The surface considered here, on a phage XkdN-like protein from Enterococcaceae, consisted of two helical stretches and an acidic loop near the end of the chain. It offered a nanobody (VHH) a mixture of hydrophobic and charged side chains to cover.

Target sequence, possibly a single domain of the protein: MNIKSFMMEVVGDTKEVKLDRFEEPFVIEAISETENDRLKKVHTTKRRSKAGNTVKDLDTDKYGDALLARCVKTPDLQDAELQGYYKTEGSATDTLKAMLLAGEYANLTKEVLELNGFNESEDELKEEVKD

Starting nanobody: QVQLVESGGGSVQAGGSLRLSCAASGKTSSIRTLGWFRQAPGKEREGVAALIRGMDVTYYADSVKGRFTVSLDNAKNTVYLQMNSLKPEDTALYYCAAAELYIFNLEGLEENAYWGQGTQVTVSA

The predicted pose of the binder on its target:
């Protein structure tokens, strides 16, 4: 076994997503599982059940918003001028939400999740499976 | 063209368990979010549990957390709801829901879902 063959730089793919209201396309990027796991942990609360077990309680709404904002490379959602225009200073997630119509937000979410490889379930559910 | 068919409902005594199944058929490749809702007589329909395909993400109504588990068998195109520690207030018609969008809360799933015909769960004291 050549362990060096498993030593690869983790470089996420990027993709342009054209939203018609904007002259320039959004650019989204894939992230590592380490970064995805960090986002989940930030939005997870731990508590003890009545039986004394530890229960992890993920706030999926906040996690979903954070994942999307983290994967937007262009525009820079941390840009002070952009945040000032939308009156969302200090919040990349609020900035992105203020920029987009609901359908645009849903579309961008779909693209981010597919770029990050979460579309493997589609292939497993297809009625015709490619060999 | 997607069809959702629930099964596994029935009558149990309080404290018992049931496992509901929802078989998806047709053009299922577009489904992104699957879940369960319920409606008791005289009450509004409420969300129970959901999962997002391809991600390790499930979410639940507070009233069922720790008692119910949603899961997916991708090979069978079937979503399950394992219901443990059942209470009389869990009595309801249970509906399978599916959406072609990635949805991270029950309210959003309800607004974007298409539905099965339901399966009855009755929990006696």
């Amino acid at each position: 076994m050549n362990i060096k063959s498993f030593m690869m730089e983790v470089v996420g793919d990027t993709k342009e997503v054209k939203l018609d209201r904007f002259e320039e396309p959004f650019v989204i990027e894939a992230i590592s599982e380490t970064e995805n796991d960090r986002l989940k942990k930030v939005h997870t609360t731990k508590r003890r059940s009545k039986a004394g077990n530890t229960v992890k309680d993920l706030d999926t709404d906040k996690y979903g918003d954070a994942l999307l904002a983290r994967c937007v490379k262009t525009p820079d959602l941390q840009d002070a001028e952009l945040q000032g225009y939308y009156k969302t200073e200090g919040s990349a997630t609020d900035t992105l939400k203020a920029m987009l119509l609901a359908g645009e937000y849903a579309n961008l979410t779909k693209e981010v999740l597919e770029l990050n490889g979460f579309n493997e379930s589609e292939d497993e559910l297809k009625e015709e499976v490619k060999d | 063209q997607v069809q959702l068919v629930e099964s596994g409902g029935g009558s149990v005594q309080a404290g018992g368990s049931l496992r509901l199944s929802c078989a998806a058929s047709g053009k299922t490749s577009s489904i992104r979010t699957l879940g369960w809702f319920r409606q008791a007589p005289g009450k509004e329909r409420e969300g129970v549990a959901a999962l997002i395909r391809g991600m390790d993400v499930t979410y639940y109504a507070d009233s069922v957390k720790g008692r119910f588990t949603v899961s997916l068998d991708n090979a069978k195109n079937t979503v399950y709801l394992q219901m443990n520690s059942l209470k009389p207030e869990d009595t309801a018609l249970y509906y399978c829901a599916a959406a072609e969008l990635y949805i991270f809360n029950l309210e959003g799933l309800e607004e974007n879902a298409y539905w099965g015909q339901g399966t009855q769960v009755t929990v006696s004291a």

Nothing here rests on binding measurements, as every structure and outcome was computed. Residues are numbered sequentially along each chain, without an antibody numbering scheme. Each variant was made by mutating the working design, meaning the best nanobody so far. At first this was the starting sequence, which could not be placed reliably on the target.

## Phe104 to Asn

Mutating Phe104 to Asn in CDR3 was predicted to impair binding. An aromatic ring gave way to a small polar amide, but with neither design reliably placed, no particular contact could be blamed.

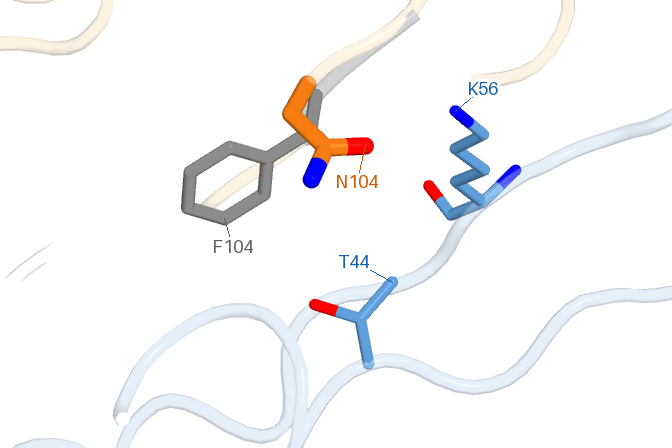
Phe104 to Asn, with the old binder overlaid on the new pose, the old side chain in gray, the new in orange, and target Thr44 and Lys56 in blue. Here and below, any dashes link polar atoms that lie close in one sampled model; the text counts only contacts that most of the models share.

## Arg32 to Lys and Met55 to Asp

Together, Arg32 to Lys in CDR1 and Met55 to Asp in CDR2 were predicted to destabilize the complex. The first kept a positive charge, while the second made a hydrophobic position acidic. The pose remained uncertain, and their effects could not be separated.

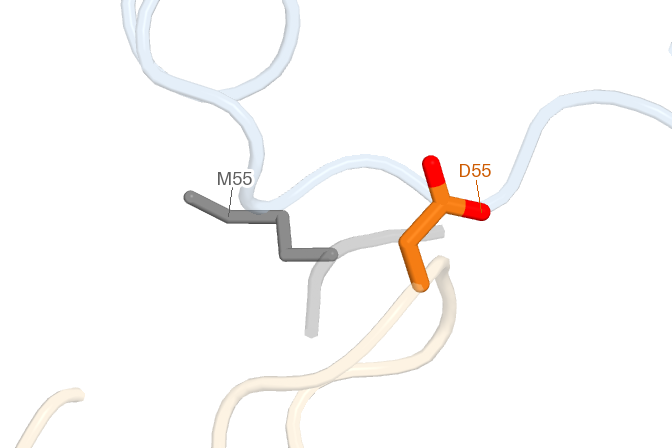
Met55 to Asp, with the old binder overlaid on the new pose and no target residue near enough to draw.

## Gly26 to Arg

Gly26 to Arg in CDR1 left predicted binding about the same. Adding a long, positive side chain did not settle the nanobody's placement, and the mutation was not kept.

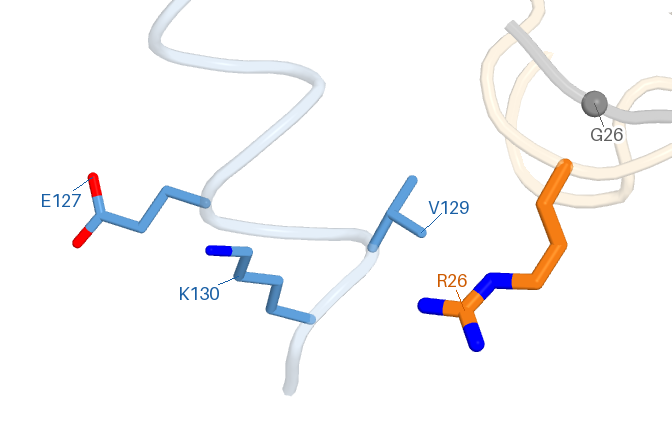
Gly26 to Arg, with target Glu127, Val129 and Lys130.

## Gly26 to His and Asp56 to Phe

Pairing Gly26 to His with Asp56 to Phe in CDR2 made little difference to predicted stability. This variant could be placed, but His26 had no consistent partner and Phe56 only grazed target Lys40, apparently too little to matter. Neither mutation was retained.

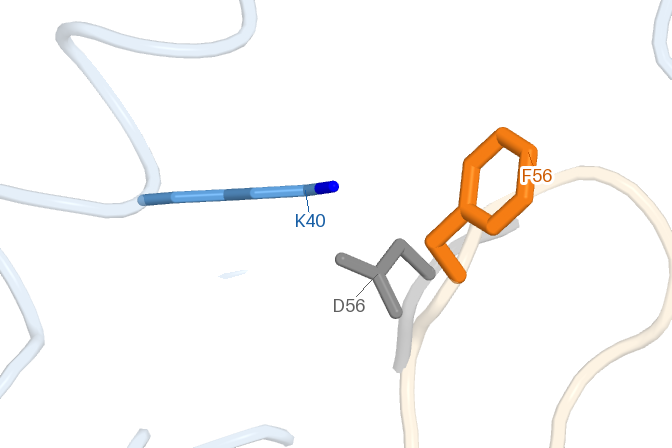
Asp56 to Phe, with target Lys40.

## Phe104 to Ser

Phe104 to Ser was predicted to destabilize the complex. There were no dependable contacts to compare, but a second loss with a small polar replacement suggested that the ring's bulk or hydrophobicity was useful.

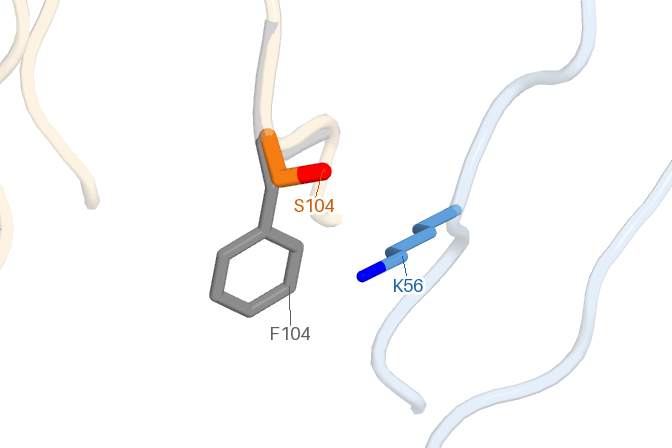
Phe104 to Ser, with target Lys56 and the old binder overlaid on the new pose.

## Arg32 to Tyr

On its own, Arg32 to Tyr was predicted to impair binding. The loss could reflect the missing charge or a poor fit for the rigid ring, and the uncertain poses could not distinguish the two.

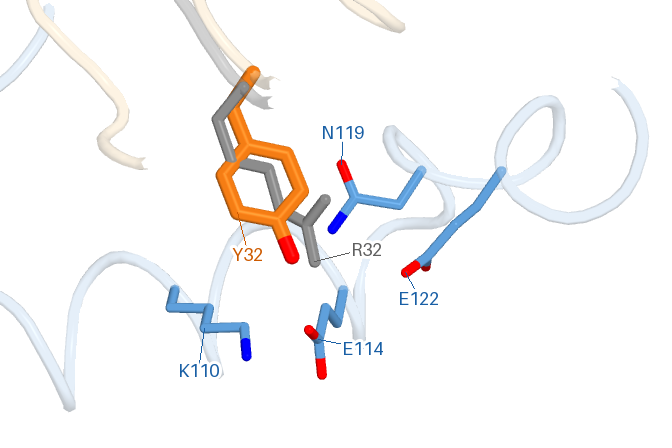
Arg32 to Tyr, with target Lys110, Glu114, Asn119 and Glu122.

## Arg32 to Thr and Tyr102 to Leu

The variant combining Arg32 to Thr with Tyr102 to Leu in CDR3 was predicted to destabilize the complex. It removed a charge and an aromatic ring at once. The binding geometry stayed unresolved, so contacts offered no explanation.

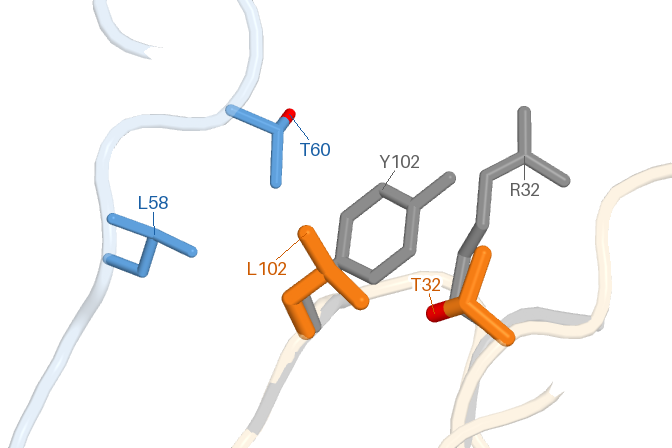
Tyr102 to Leu and Arg32 to Thr, with target Leu58 and Thr60 and the old binder overlaid on the new pose.

## Ser29 to Arg and Val57 to Ile

Ser29 to Arg in CDR1 and Val57 to Ile in CDR2 were jointly predicted to improve binding, and both entered the working design. The previously unplaced nanobody now had a defined pose. Ile57 rested against target Thr60 and Tyr63, while Arg29 brushed target Glu127.

Isoleucine's extra carbon may have filled space against the helix, and arginine may have complemented the acidic loop. Neither mutation was tested alone, so the gain belonged to the pair.

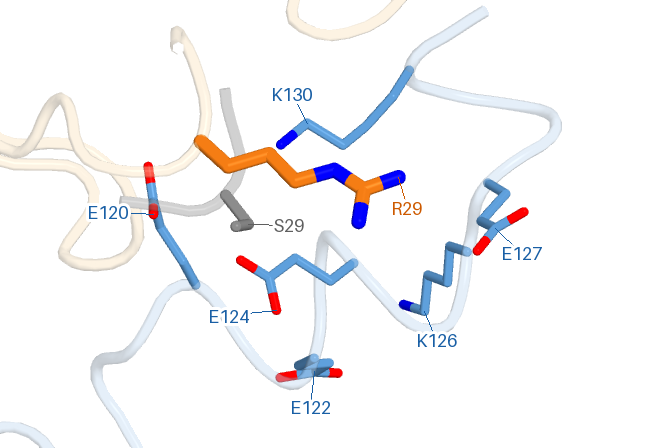
Ser29 to Arg, with target Glu120, Glu122, Glu124, Lys126, Glu127 and Lys130.

## Glu100 to Asp

Shortening Glu100 to Asp in CDR3 was predicted to impair binding relative to the new working design. Glu100 had made no persistent target contact, yet the variant lost its defined pose. Direct contacts did not explain this, though an effect on the shape of CDR3 was possible.

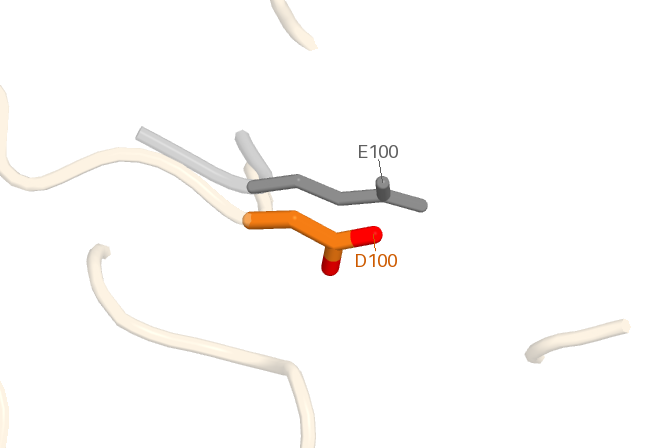
Glu100 to Asp, with no target residue near enough to draw.

## Phe104 to Tyr

Phe104 to Tyr was predicted to destabilize the complex severely. In the working design, Phe104 lay against target Thr60, Tyr63 and Gly64 and made backbone hydrogen bonds with target Thr60 and Asp61. With tyrosine, no reliable pose remained. The added hydroxyl may have been crowded against the helices or buried without a hydrogen-bond partner.

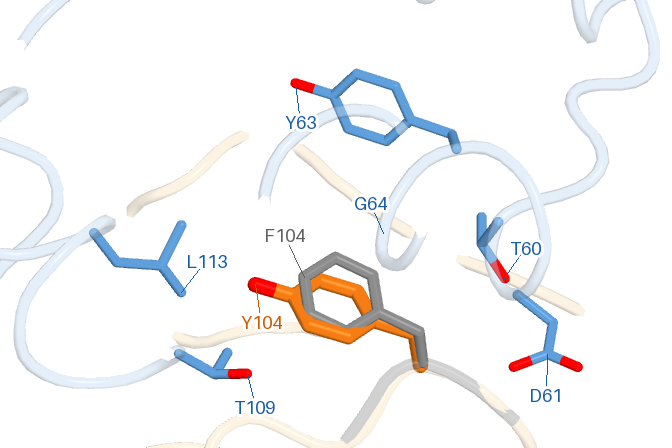
Phe104 to Tyr overlaid on the earlier pose, with target Thr60, Asp61, Tyr63, Gly64, Thr109 and Leu113.

## Gly54 to Trp and Phe104 to Thr

Combining Gly54 to Trp in CDR2 with Phe104 to Thr was predicted to impair binding greatly. Gly54 had been just within reach of target Phe118, and the variant could no longer be placed with confidence. Tryptophan may have crowded that spot, while threonine was probably too small to replace the ring against the helix. Either could have caused the loss.

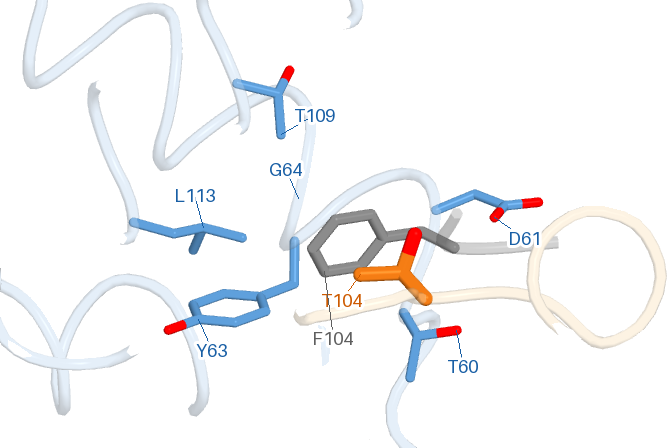
Phe104 to Thr, with target Thr60, Asp61, Tyr63, Gly64, Thr109 and Leu113.

## Arg53 to Lys

With Arg53 to Lys in CDR2, predicted binding was essentially unchanged. A glancing contact with target Glu120 gave way to one with target Glu124, suggesting that either positive side chain suited the acidic loop. The working design kept arginine.

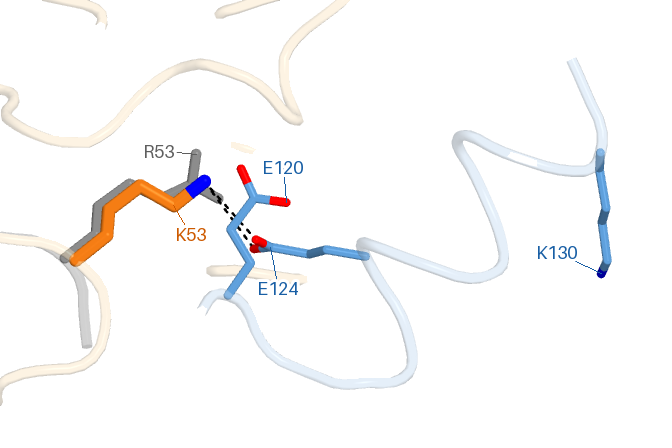
Arg53 to Lys, with target Glu120, Glu124 and Lys130.

## Arg53 to Lys and Glu107 to Pro

Arg53 to Lys together with Glu107 to Pro in CDR3 was predicted neither to stabilize nor to destabilize the complex appreciably. Position 53 lost its faint contact with target Glu120, and position 107 had no regular target partner before or after. Little was at stake at the interface, and neither mutation was adopted.

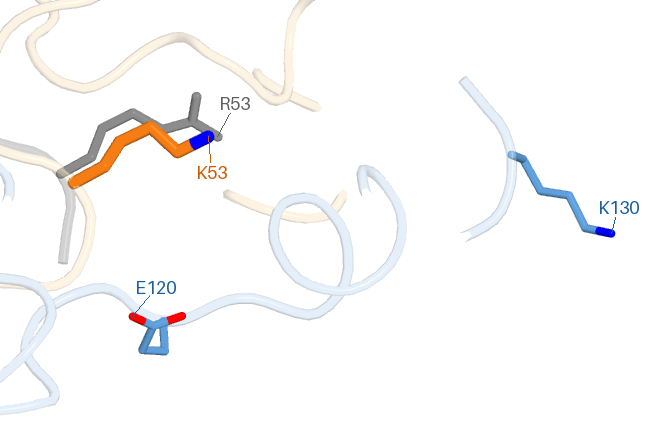
Arg53 to Lys, with target Glu120 and Lys130.

## Arg29 to Gln

Changing Arg29 to Gln had no clear effect on predicted binding. The pose shifted, and a marginal contact with target Glu127 was exchanged for one with target Asp123. A positive charge here therefore seemed dispensable, although Arg29 stayed in the working design.

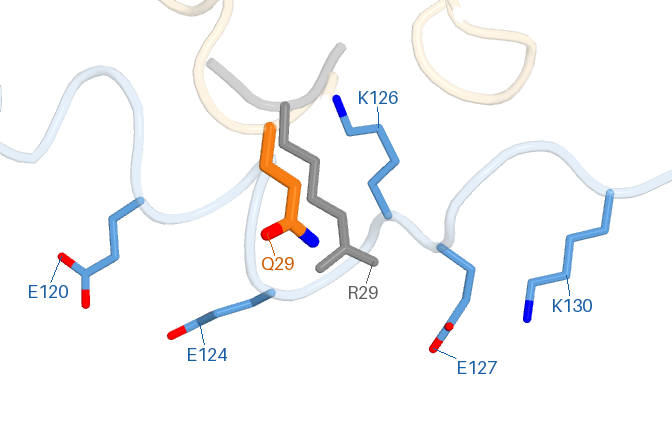
Arg29 to Gln, with target Glu120, Glu124, Lys126, Glu127 and Lys130.

## Arg32 to Gln and Phe104 to Tyr

Arg32 to Gln with Phe104 to Tyr was predicted to destabilize the complex greatly. Arg32 had sat near target Lys110, so removing its charge might have eased repulsion, but the variant had no dependable pose. The tyrosine mutation had already caused a large loss alone, leaving glutamine's contribution unknown.

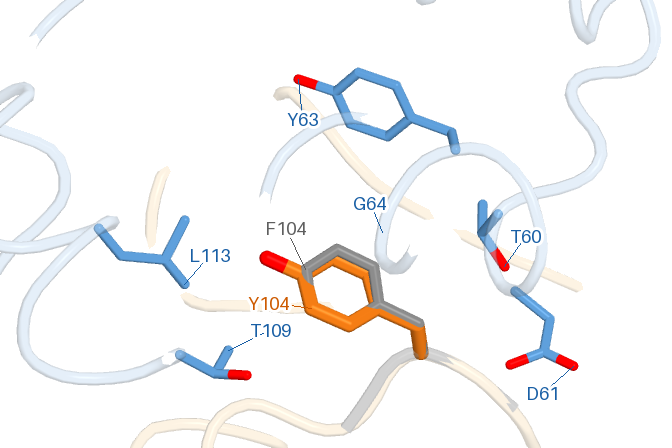
Phe104 to Tyr overlaid on the earlier pose, with target Thr60, Asp61, Tyr63, Gly64, Thr109 and Leu113.

## Ile103 to Phe

Ile103 to Phe in CDR3 was predicted to improve binding greatly and was carried forward. Isoleucine had made no lasting target contact, whereas phenylalanine settled against target Ala106. The pose shifted, also bringing binder Arg53 against target Leu125 and binder Leu101 against target Lys110.

Alanine's small side chain probably left room on the helix for a broad ring. The gain may have come from both this hydrophobic contact and the reseating of the nanobody.

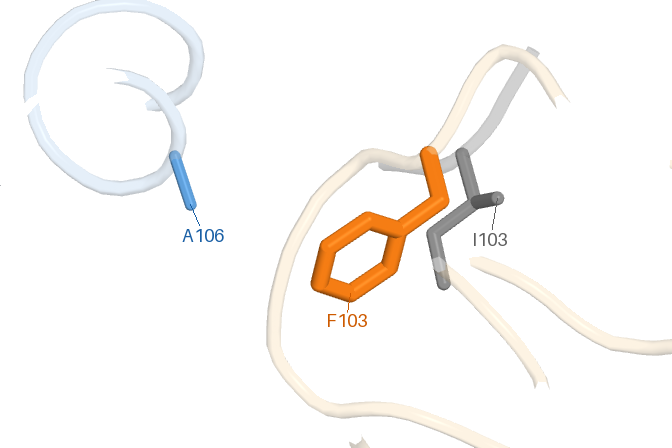
Ile103 to Phe, with target Ala106.

## The final design

The best design carried Ser29 to Arg, Val57 to Ile and Ile103 to Phe. Together they were predicted to stabilize the complex greatly relative to the start, with moderate confidence in the modelled interface.

Final nanobody: QVQLVESGGGSVQAGGSLRLSCAASGKTRSIRTLGWFRQAPGKEREGVAALIRGMDITYYADSVKGRFTVSLDNAKNTVYLQMNSLKPEDTALYYCAAAELYFFNLEGLEENAYWGQGTQVTVSA

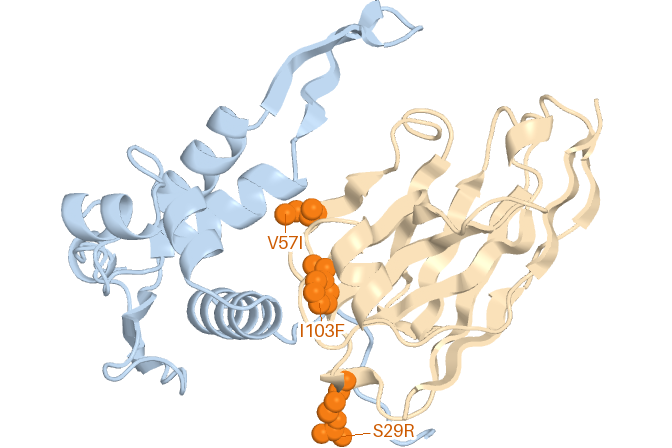
The final complex, with the target in pale blue, the binder in pale orange and the mutated side chains as orange spheres.

## What this target wants

The predictions favored an aromatic CDR3 laid across the two helices. Binder Phe103 covered target Ala106, and binder Phe104 met target Tyr63, Gly64 and Leu113 while making backbone hydrogen bonds with Thr60 and Asp61. Beside them, binder Tyr102 lay against target Lys110 and Leu113 and hydrogen-bonded to the backbone of target Phe118. Binder Asn105, never varied, hydrogen-bonded to target Asp61.

Around this core, the favored design had hydrophobic CDR2 side chains, with Met55 against target Leu113 and Phe118, and Ile57 against target Thr60 and Tyr63. Long polar side chains suited the acidic loop, with Arg or Gln at binder position 29 and Arg or Lys at 53 performing alike before Phe103 was introduced. Framework Asn74 and Asn77, also untested, hydrogen-bonded to that loop's backbone.

The predictions argued most strongly against replacing binder Phe104, whether with a small polar residue or with tyrosine. They also disfavored shortening Glu100 and every variant lacking Arg32, although only tyrosine was tested alone there. Above all, they favored phenylalanine at both binder positions 103 and 104.